Designing a minibinder against an Ap4A HIT family hydrolase

This site on the diadenosine tetraphosphate (Ap4A) HIT family hydrolase from Actinomycetes poses a mixed chemical problem. It combines aromatic rings, a helical stretch of proline and alanines, several histidines and positively charged arginines. A binder has to cover the nonpolar surface without stranding polar groups away from water or a partner.

Target sequence: MANTSGDDCWFCADDRGADAPPGGWLYEDEHWRAGHAPPQFGPAGLVVLESRRHVLDVSELDPAEAAGYGPVLGRLTGAVKGVTGAPRVYTWASAAHTPHLHVWVLPWTPDQPVGPAFLARTHRYACTAREAEETAAAVRAVLDGGPA

Starting minibinder, 94 residues: SILTLEEGIQAAAKEFAKDHSPEEVNENPDPEMPALQLMDILVDLLQESGNSLDHDDLFDMGFEITFDGNIIIFEWTDEDGEEHTVEVSWDDLN

Predicted starting complex, target first:
């Protein structure tokens, strides 16, 4: 298990510099933030929700963080679903390489496989940088203004 | 000829290295996605050779890929319960 302190954690950095999410953060509050993944990882609408505090998993959330988790994830997945038109949106979390809670939000369409193959093959549906930025802006607009 | 899992690992790492570098993957804020891509290459190469292992099989074996500096680490548990580790150096992949 890697060091669980926040001293050298990439997710703990306030400013990501060149590694900033495409189109900027699409969601931020006191406990959470979310950004579009790098375009090479998968389709437009692939998003990462991150805890601001350095915690390994949901079991380490304090009550305020835990109270916000479901509502934030629900709003985020709904926005991604609405913007992309994906009939399903999956979530996946792993701390194997980076021990800081982050949750992948993955739009799925019927032309993609299911199960482990879906996760392994998301890169085959890579988007362009422009598509990632435009999709991030659309998701942010939904989250900021609510559904039309 | 049919590739063994270990032969597939070597071939997949070489294919992966054509479009990736240790600097890129180690500085990647979330290396889980590159690891999934490498696993997909592995399955494709195995199946093209005639080895029937697929993503579900690798999942059942606990197959994991870790990027650790100048090496890529592949770990799994075989059907007899024995743990295996293969390390591939980026220097050997060019």
């Amino acid at each position: 298990m890697a060091n669980t302190s926040g001293d050298d954690c990439w997710f703990c950095a306030d400013d990501r510099g060149a590694d900033a999410p495409p189109g900027g953060w699409l969601y931020e509050d006191e406990h959470w933030r979310a950004g579009h993944a790098p375009p090479q990882f998968g389709p437009a609408g692939l998003v990462v929700l991150e805890s601001r505090r350095h915690v390994l998993d949901v079991s380490e959330l304090d009550p305020a963080e835990a109270a916000g988790y479901g509502p934030v994830l629900g709003r985020l997945t709904g926005a991604v679903k609405g913007v992309t038109g994906a009939p399903r949106v999956y979530t996946w979390a792993s701390a194997a390489h980076t021990p800081h809670l982050h949750v992948w939000v993955l739009p799925w369409t019927p032309d993609q496989p299911v199960g482990p193959a879906f996760l392994a093959r998301t890169h085959r549906y890579a988007c362009t940088a422009r598509e990632a930025e435009e999709t991030a802006a659309a998701v942010r607009a939904v989250l900021d203004g609510g559904p039309a | 000829s049919i590739l063994t899992l270990e032969e597939g690992i070597q071939a997949a790492a070489k294919e992966f290295a054509k479009d990736h570098s240790p600097e890129e993957v180690n500085e990647n804020p979330d290396p889980e996605m590159p690891a999934l891509q490498l696993m997909d290459i592995l399955v494709d190469l195995l199946q093209e050779s005639g080895n029937s292992l697929d993503h579900d099989d690798l999942f059942d074996m606990g197959f994991e890929i870790t990027f650790d500096g100048n090496i890529i680490i592949f770990e799994w548990t075989d059907e007899d319960g024995e743990e295996h580790t293969v390390e591939v150096s980026w220097d050997d992949l060019n």

All structures and outcomes here are computed predictions, plausible but untested by experiment. Substitutions are always in the binder, and each step is made on, and compared with, the best design so far.

1. E32T and D40W go in together on helix 3. Binder E32 lies against target W92, S94 and H97, while D40 touches target A120, forms salt bridges with R121 and R124, and hydrogen-bonds to H123. In the model, the pair appears to impair binding, and the starting design stays. The variant has no reliable placement, so its contacts are unknown. Lost charge pairing is a plausible cause, but either substitution could be responsible.

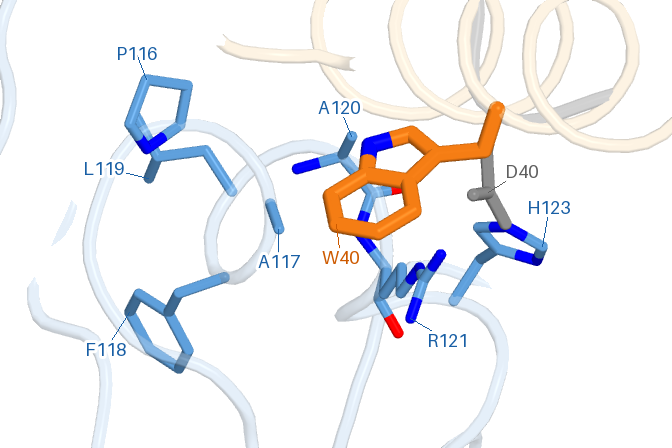
D40W is overlaid on the earlier design's pose near target A120, R121 and H123, with the old side chain gray, the new one orange and target residues blue. In every panel, a dashed line is a polar contact in that particular model; the discussion ignores those that don't recur across predictions.

2. F59L changes a helix 4 residue that rests on target P116. Applied to the starting design, it is predicted to disfavor binding and is dropped. The model again cannot place the binder with confidence. Aromatic rings often stack well on proline, and leucine may be a poor replacement for that flat face.

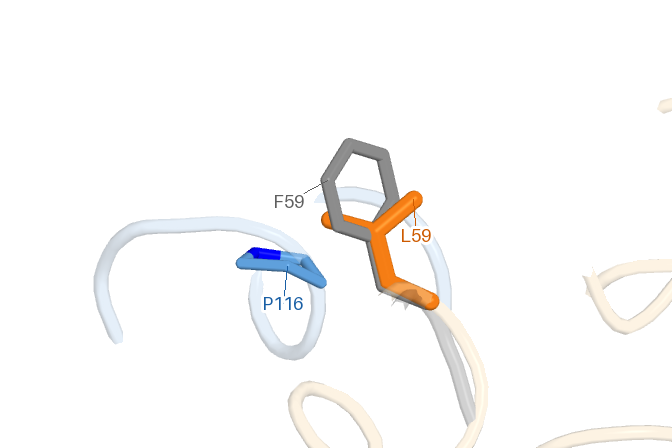
F59L is overlaid on the earlier design's pose beside target P116.

3. P34Y and F59W alter a helix 3 proline touching target F41 and the phenylalanine on target P116. The computed call on binding is strongly favorable, and both are carried forward. Each new ring keeps its predecessor's partner, while binder D56 and T66 ease away from target P116 and H97, respectively. Larger aromatic faces may cover these partners better, though the gain cannot be assigned to either substitution alone.

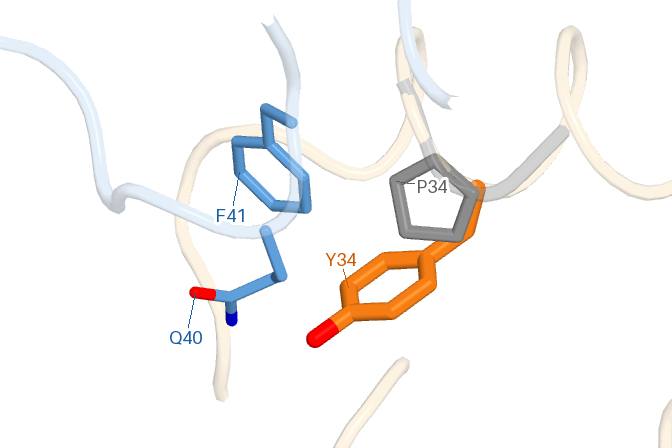
P34Y is shown with target Q40 and F41.

4. D44P and D56S replace a helix 3 aspartate paired with target R124 and a helix 4 aspartate that only grazes target P116. For predicted binding the combination is harmful, and it is discarded. The salt bridge from position 44 disappears and S56 stays marginal, although binder E32 gains a hydrogen bond to target W104 and W59 reaches target L119. The missing charge or proline's strain on the helix could explain it, but D56S may contribute too.

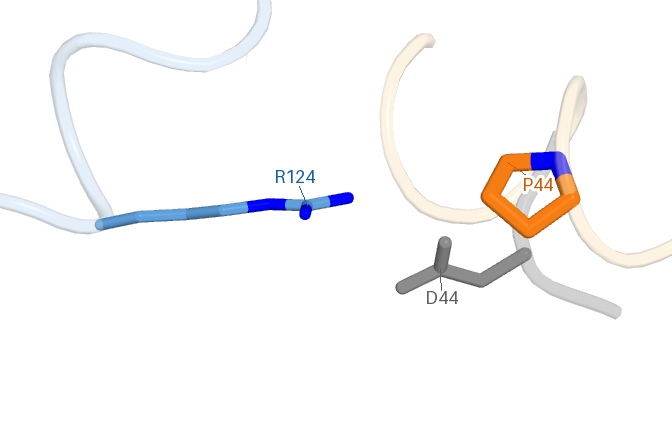
D44P is shown with target R124.

5. A35E lengthens a helix 3 residue that just brushes target H97. As modeled, it seems to leave binding unaffected, so alanine stays. E35 hydrogen-bonds to that histidine, but the backbone of binder I65 loses its own bond to it. This may amount to trading one interaction for another, even with added contacts from binder E32 and T66.

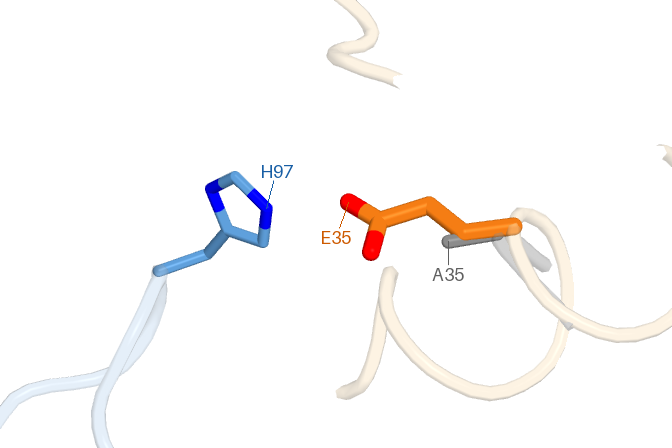
A35E is shown with target H97.

6. D40K reverses the charge of the helix 3 aspartate that engages target R121, H123 and R124. On the best design so far, it is expected to disfavor binding strongly and is rejected. No dependable complex emerges. A lysine here would probably be repelled by the arginines that aspartate attracts.

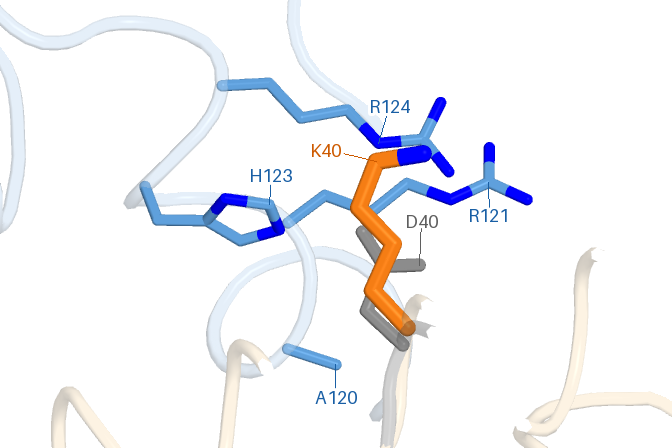
D40K is overlaid on the earlier design's pose among target A120, R121, H123 and R124.

7. D40N gives the same arginine-facing position a neutral side chain of nearly the same shape. The prediction for binding is strongly unfavorable, and D40 stays. The variant's placement is uncertain, but the comparison is informative. Asparagine can hydrogen-bond yet cannot form salt bridges, which suggests that the negative charge itself matters.

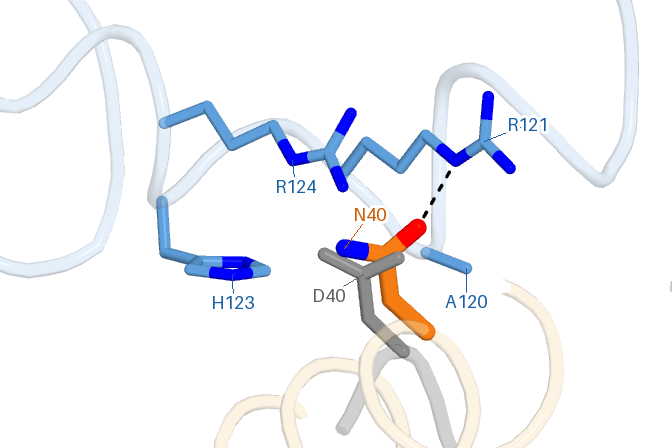
D40N is shown with target A120, R121, H123 and R124.

8. M33N and Y34R change neighbors on helix 3, where M33 touches target F41 and W104 and Y34 also leans on F41. For modeled binding they are very harmful, and neither is kept. The model finds no convincing arrangement for the complex. Polar side chains probably cover this aromatic patch poorly, though the two effects cannot be separated.

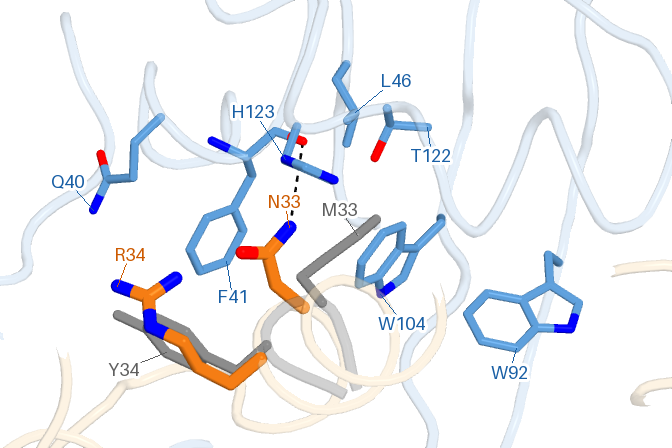
M33N and Y34R are shown with target residues including Q40, F41 and W104.

9. N28Y and D40Y put tyrosines at a loop position that skims target F41 and at the aspartate paired with target R121 and R124. Modeled together, they appear to impair binding severely and are dropped. There is no trustworthy pose to inspect. Given steps 6 and 7, losing D40 could account for the result, so little can be said about N28Y.

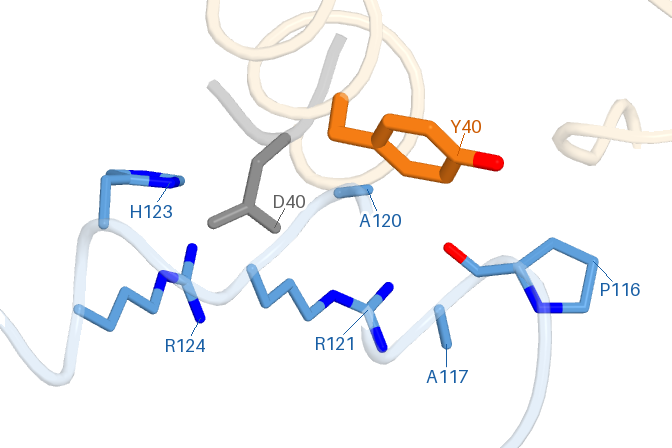
D40Y is shown with target residues including A120, R121, H123 and R124.

10. Q37I replaces a helix 3 glutamine lying against target H123. Applied to the best design so far, it is predicted to favor binding, and it joins Y34 and W59. I37 keeps the histidine contact and also reaches target F41, while binder E32 gains a hydrogen bond to target W104. A branched hydrocarbon likely suits the space between these rings better than a polar amide does.

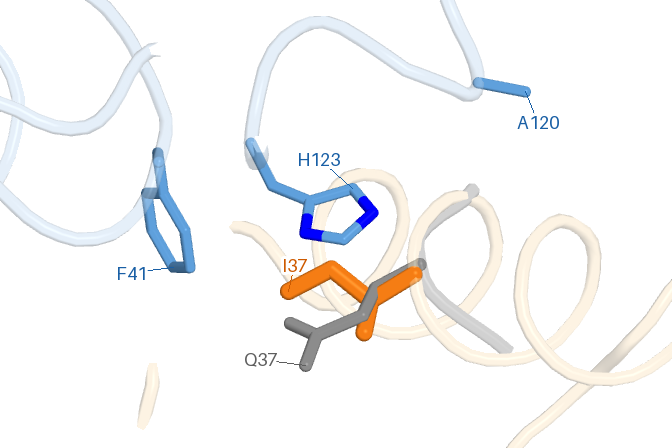
Q37I is shown with target F41, A120 and H123.

11. H55Y enlarges a helix 4 ring that sits over target P116, A117 and A120. The computed verdict on binding is unfavorable, so histidine stays. Tyrosine preserves those contacts and adds packing and a hydrogen bond with target R121. The contacts do not explain the loss, a reminder that an extra hydrogen bond need not improve a design.

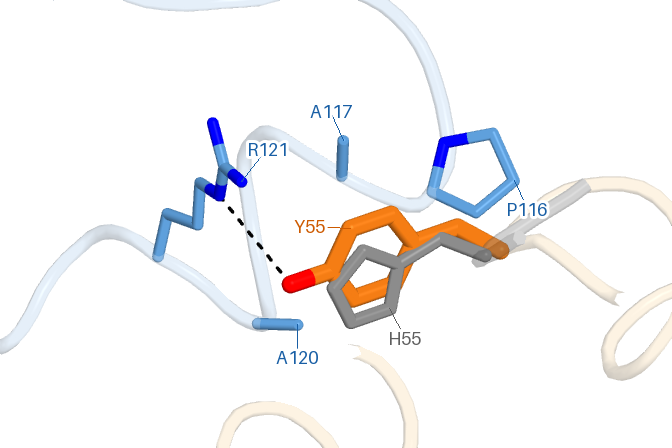
H55Y is shown with target P116, A117, A120 and R121.

12. L36A and D68N alter a helix 3 leucine nestled against target W92, L119 and A120, and a strand 1 aspartate with no consistent target partner. For predicted binding the pair is very harmful, and it is set aside. A36 retains only target A120, and N68 hardly reaches target M1. A hollow left in the nonpolar interface is the likelier cause, although L36A is not tested alone.

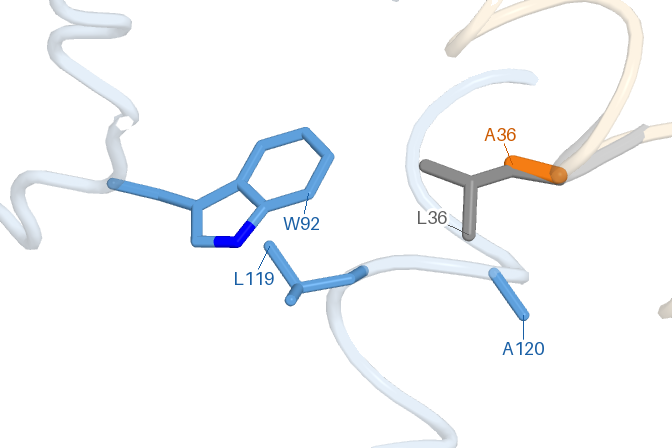
L36A is shown with target W92, L119 and A120.

13. D56F puts a ring on helix 4 where aspartate makes only glancing contact with target P116. In the model it appears to impair binding greatly, and it is not retained. F56 does settle against the proline, and binder E32 gains contact with target H97 and W104, but binder P29 loses target F11. The binder may shift to accommodate the ring, though these changes hardly explain so large a drop.

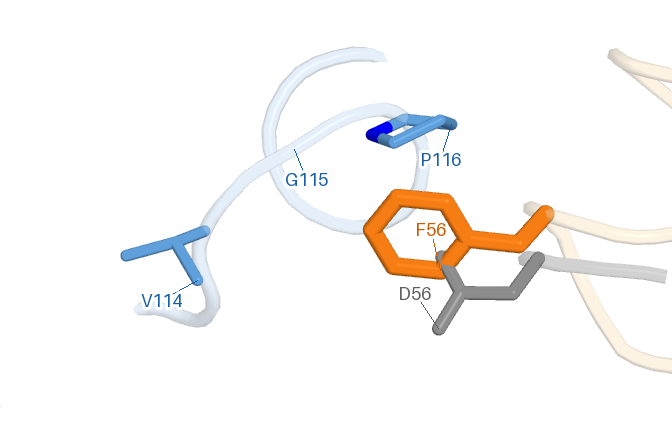
D56F is shown with target V114, G115 and P116.

14. D40E adds a methylene to the aspartate that touches target A120 and bonds with R121, H123 and R124. Made on the best design so far, it is expected to disfavor binding strongly, so D40 stays. The binder can no longer be placed reliably even though its charge is unchanged. Together with D40N, this suggests that the site needs a carboxylate held at aspartate's particular reach.

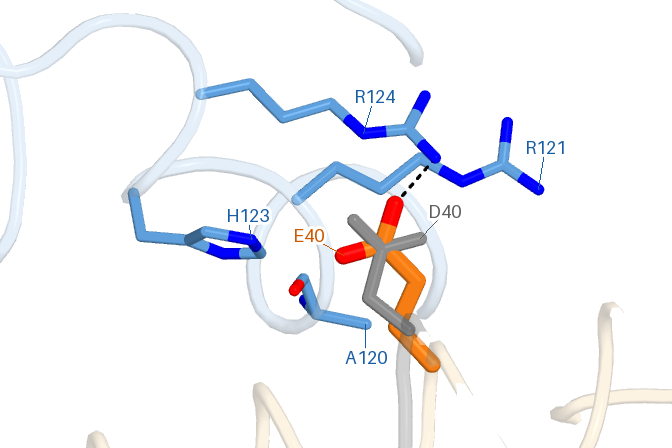
D40E is shown with target A120, R121, H123 and R124.

15. M33F replaces the helix 3 methionine lying against target F41 and W104. The call on predicted binding is unfavorable, and methionine is kept. F33 holds those partners and adds target L46, and binder D30 gains a hydrogen bond to target W104. However, binder E32 loses its hydrogen bonds to target H102 and W104. The rigid ring may disturb a polar arrangement that flexible methionine accommodates.

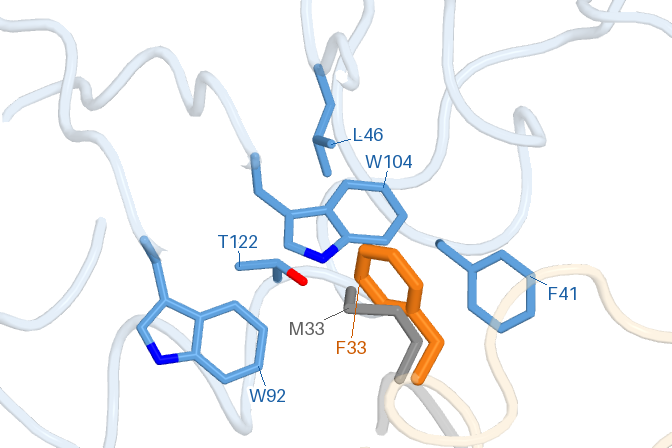
M33F is shown with target residues including F41, L46 and W104.

16. D30F changes a loop residue just before helix 3 that at this stage rests only against target W104. For computed binding it is highly beneficial, and it is carried forward. F30 contacts target F11, P38, F41, V48, H102 and W104, while binder E32 gains packing with target S94, H97 and W104. The ring appears to fill a largely nonpolar pocket where a carboxylate would be costly to bury.

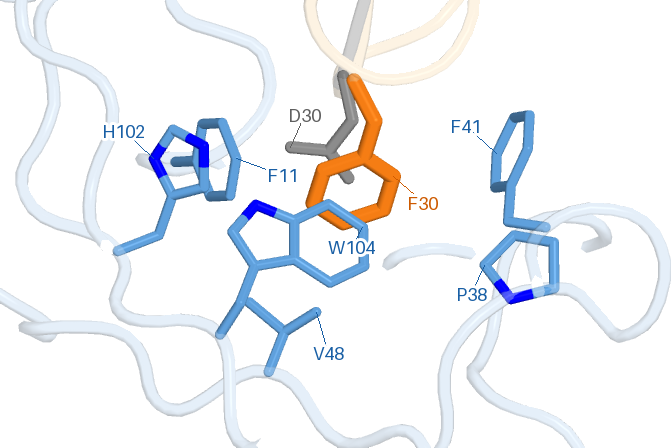
D30F is shown with target F11, P38, F41, V48, H102 and W104.

17. H55Y is now made with F30 in place, the histidine still covering target P116, A117 and A120. Modeled here, it seems to leave binding about the same, and H55 stays. Tyrosine again hydrogen-bonds to target R121, while binder E32 loses contact with target S94 and binder E64 with target A96. The new bond brings no predicted benefit in either background, and the contacts do not show why the outcomes differ.

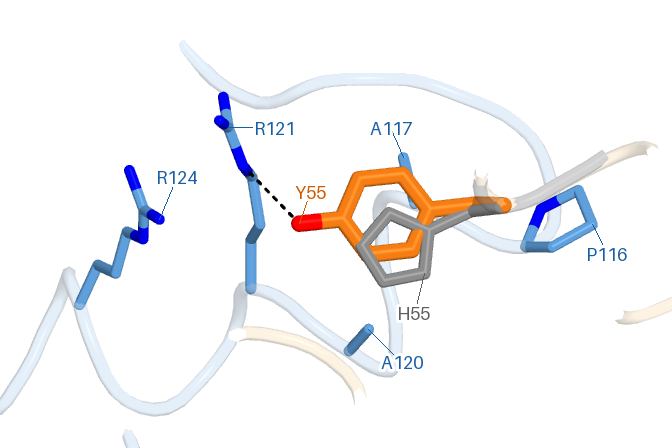
H55Y is shown with target P116, A117, A120, R121 and R124.

The best design overall comes from step 16 and carries D30F, P34Y, Q37I and F59W. It is predicted to bind far better than the starting design, and its interface is modeled with confidence.

Final sequence: SILTLEEGIQAAAKEFAKDHSPEEVNENPFPEMYALILMDILVDLLQESGNSLDHDDLWDMGFEITFDGNIIIFEWTDEDGEEHTVEVSWDDLN

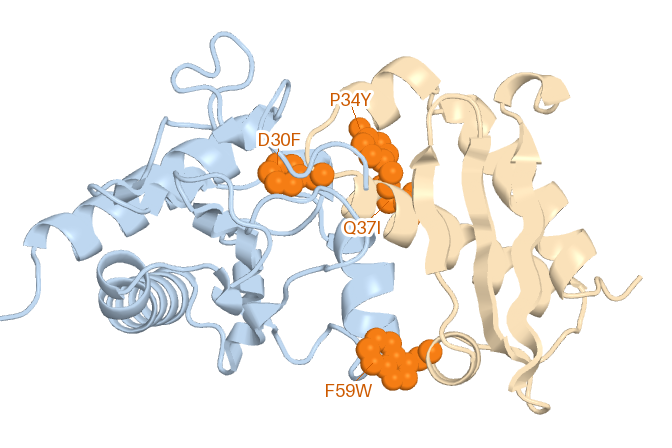
The whole final complex is shown with the target pale blue, the binder pale orange and the side chains that differ from the start as orange spheres.

The predictions favor a binder that covers the target's aromatic patch with well-fitted nonpolar side chains. That means phenylalanine at binder position 30 in the pocket by target F11, V48 and W104, flexible methionine at 33, and isoleucine at 37 between target F41 and H123. Leucine at 36 probably supplies needed bulk against target W92 and L119. Tyrosine at 34 and tryptophan at 59, facing target F41 and P116, are favored as a pair.

The clearest polar preference is aspartate at binder position 40, facing target R121, H123 and R124, where even asparagine and glutamate fare much worse. Binder E32, which hydrogen-bonds to target H102 and W104, and D44, which pairs with target R124, also look worth keeping, though neither is changed alone. The predictions argue against phenylalanine at binder positions 33 or 56, leucine at 59, and asparagine at 33 combined with arginine at 34, and they give no reason to replace H55 with tyrosine.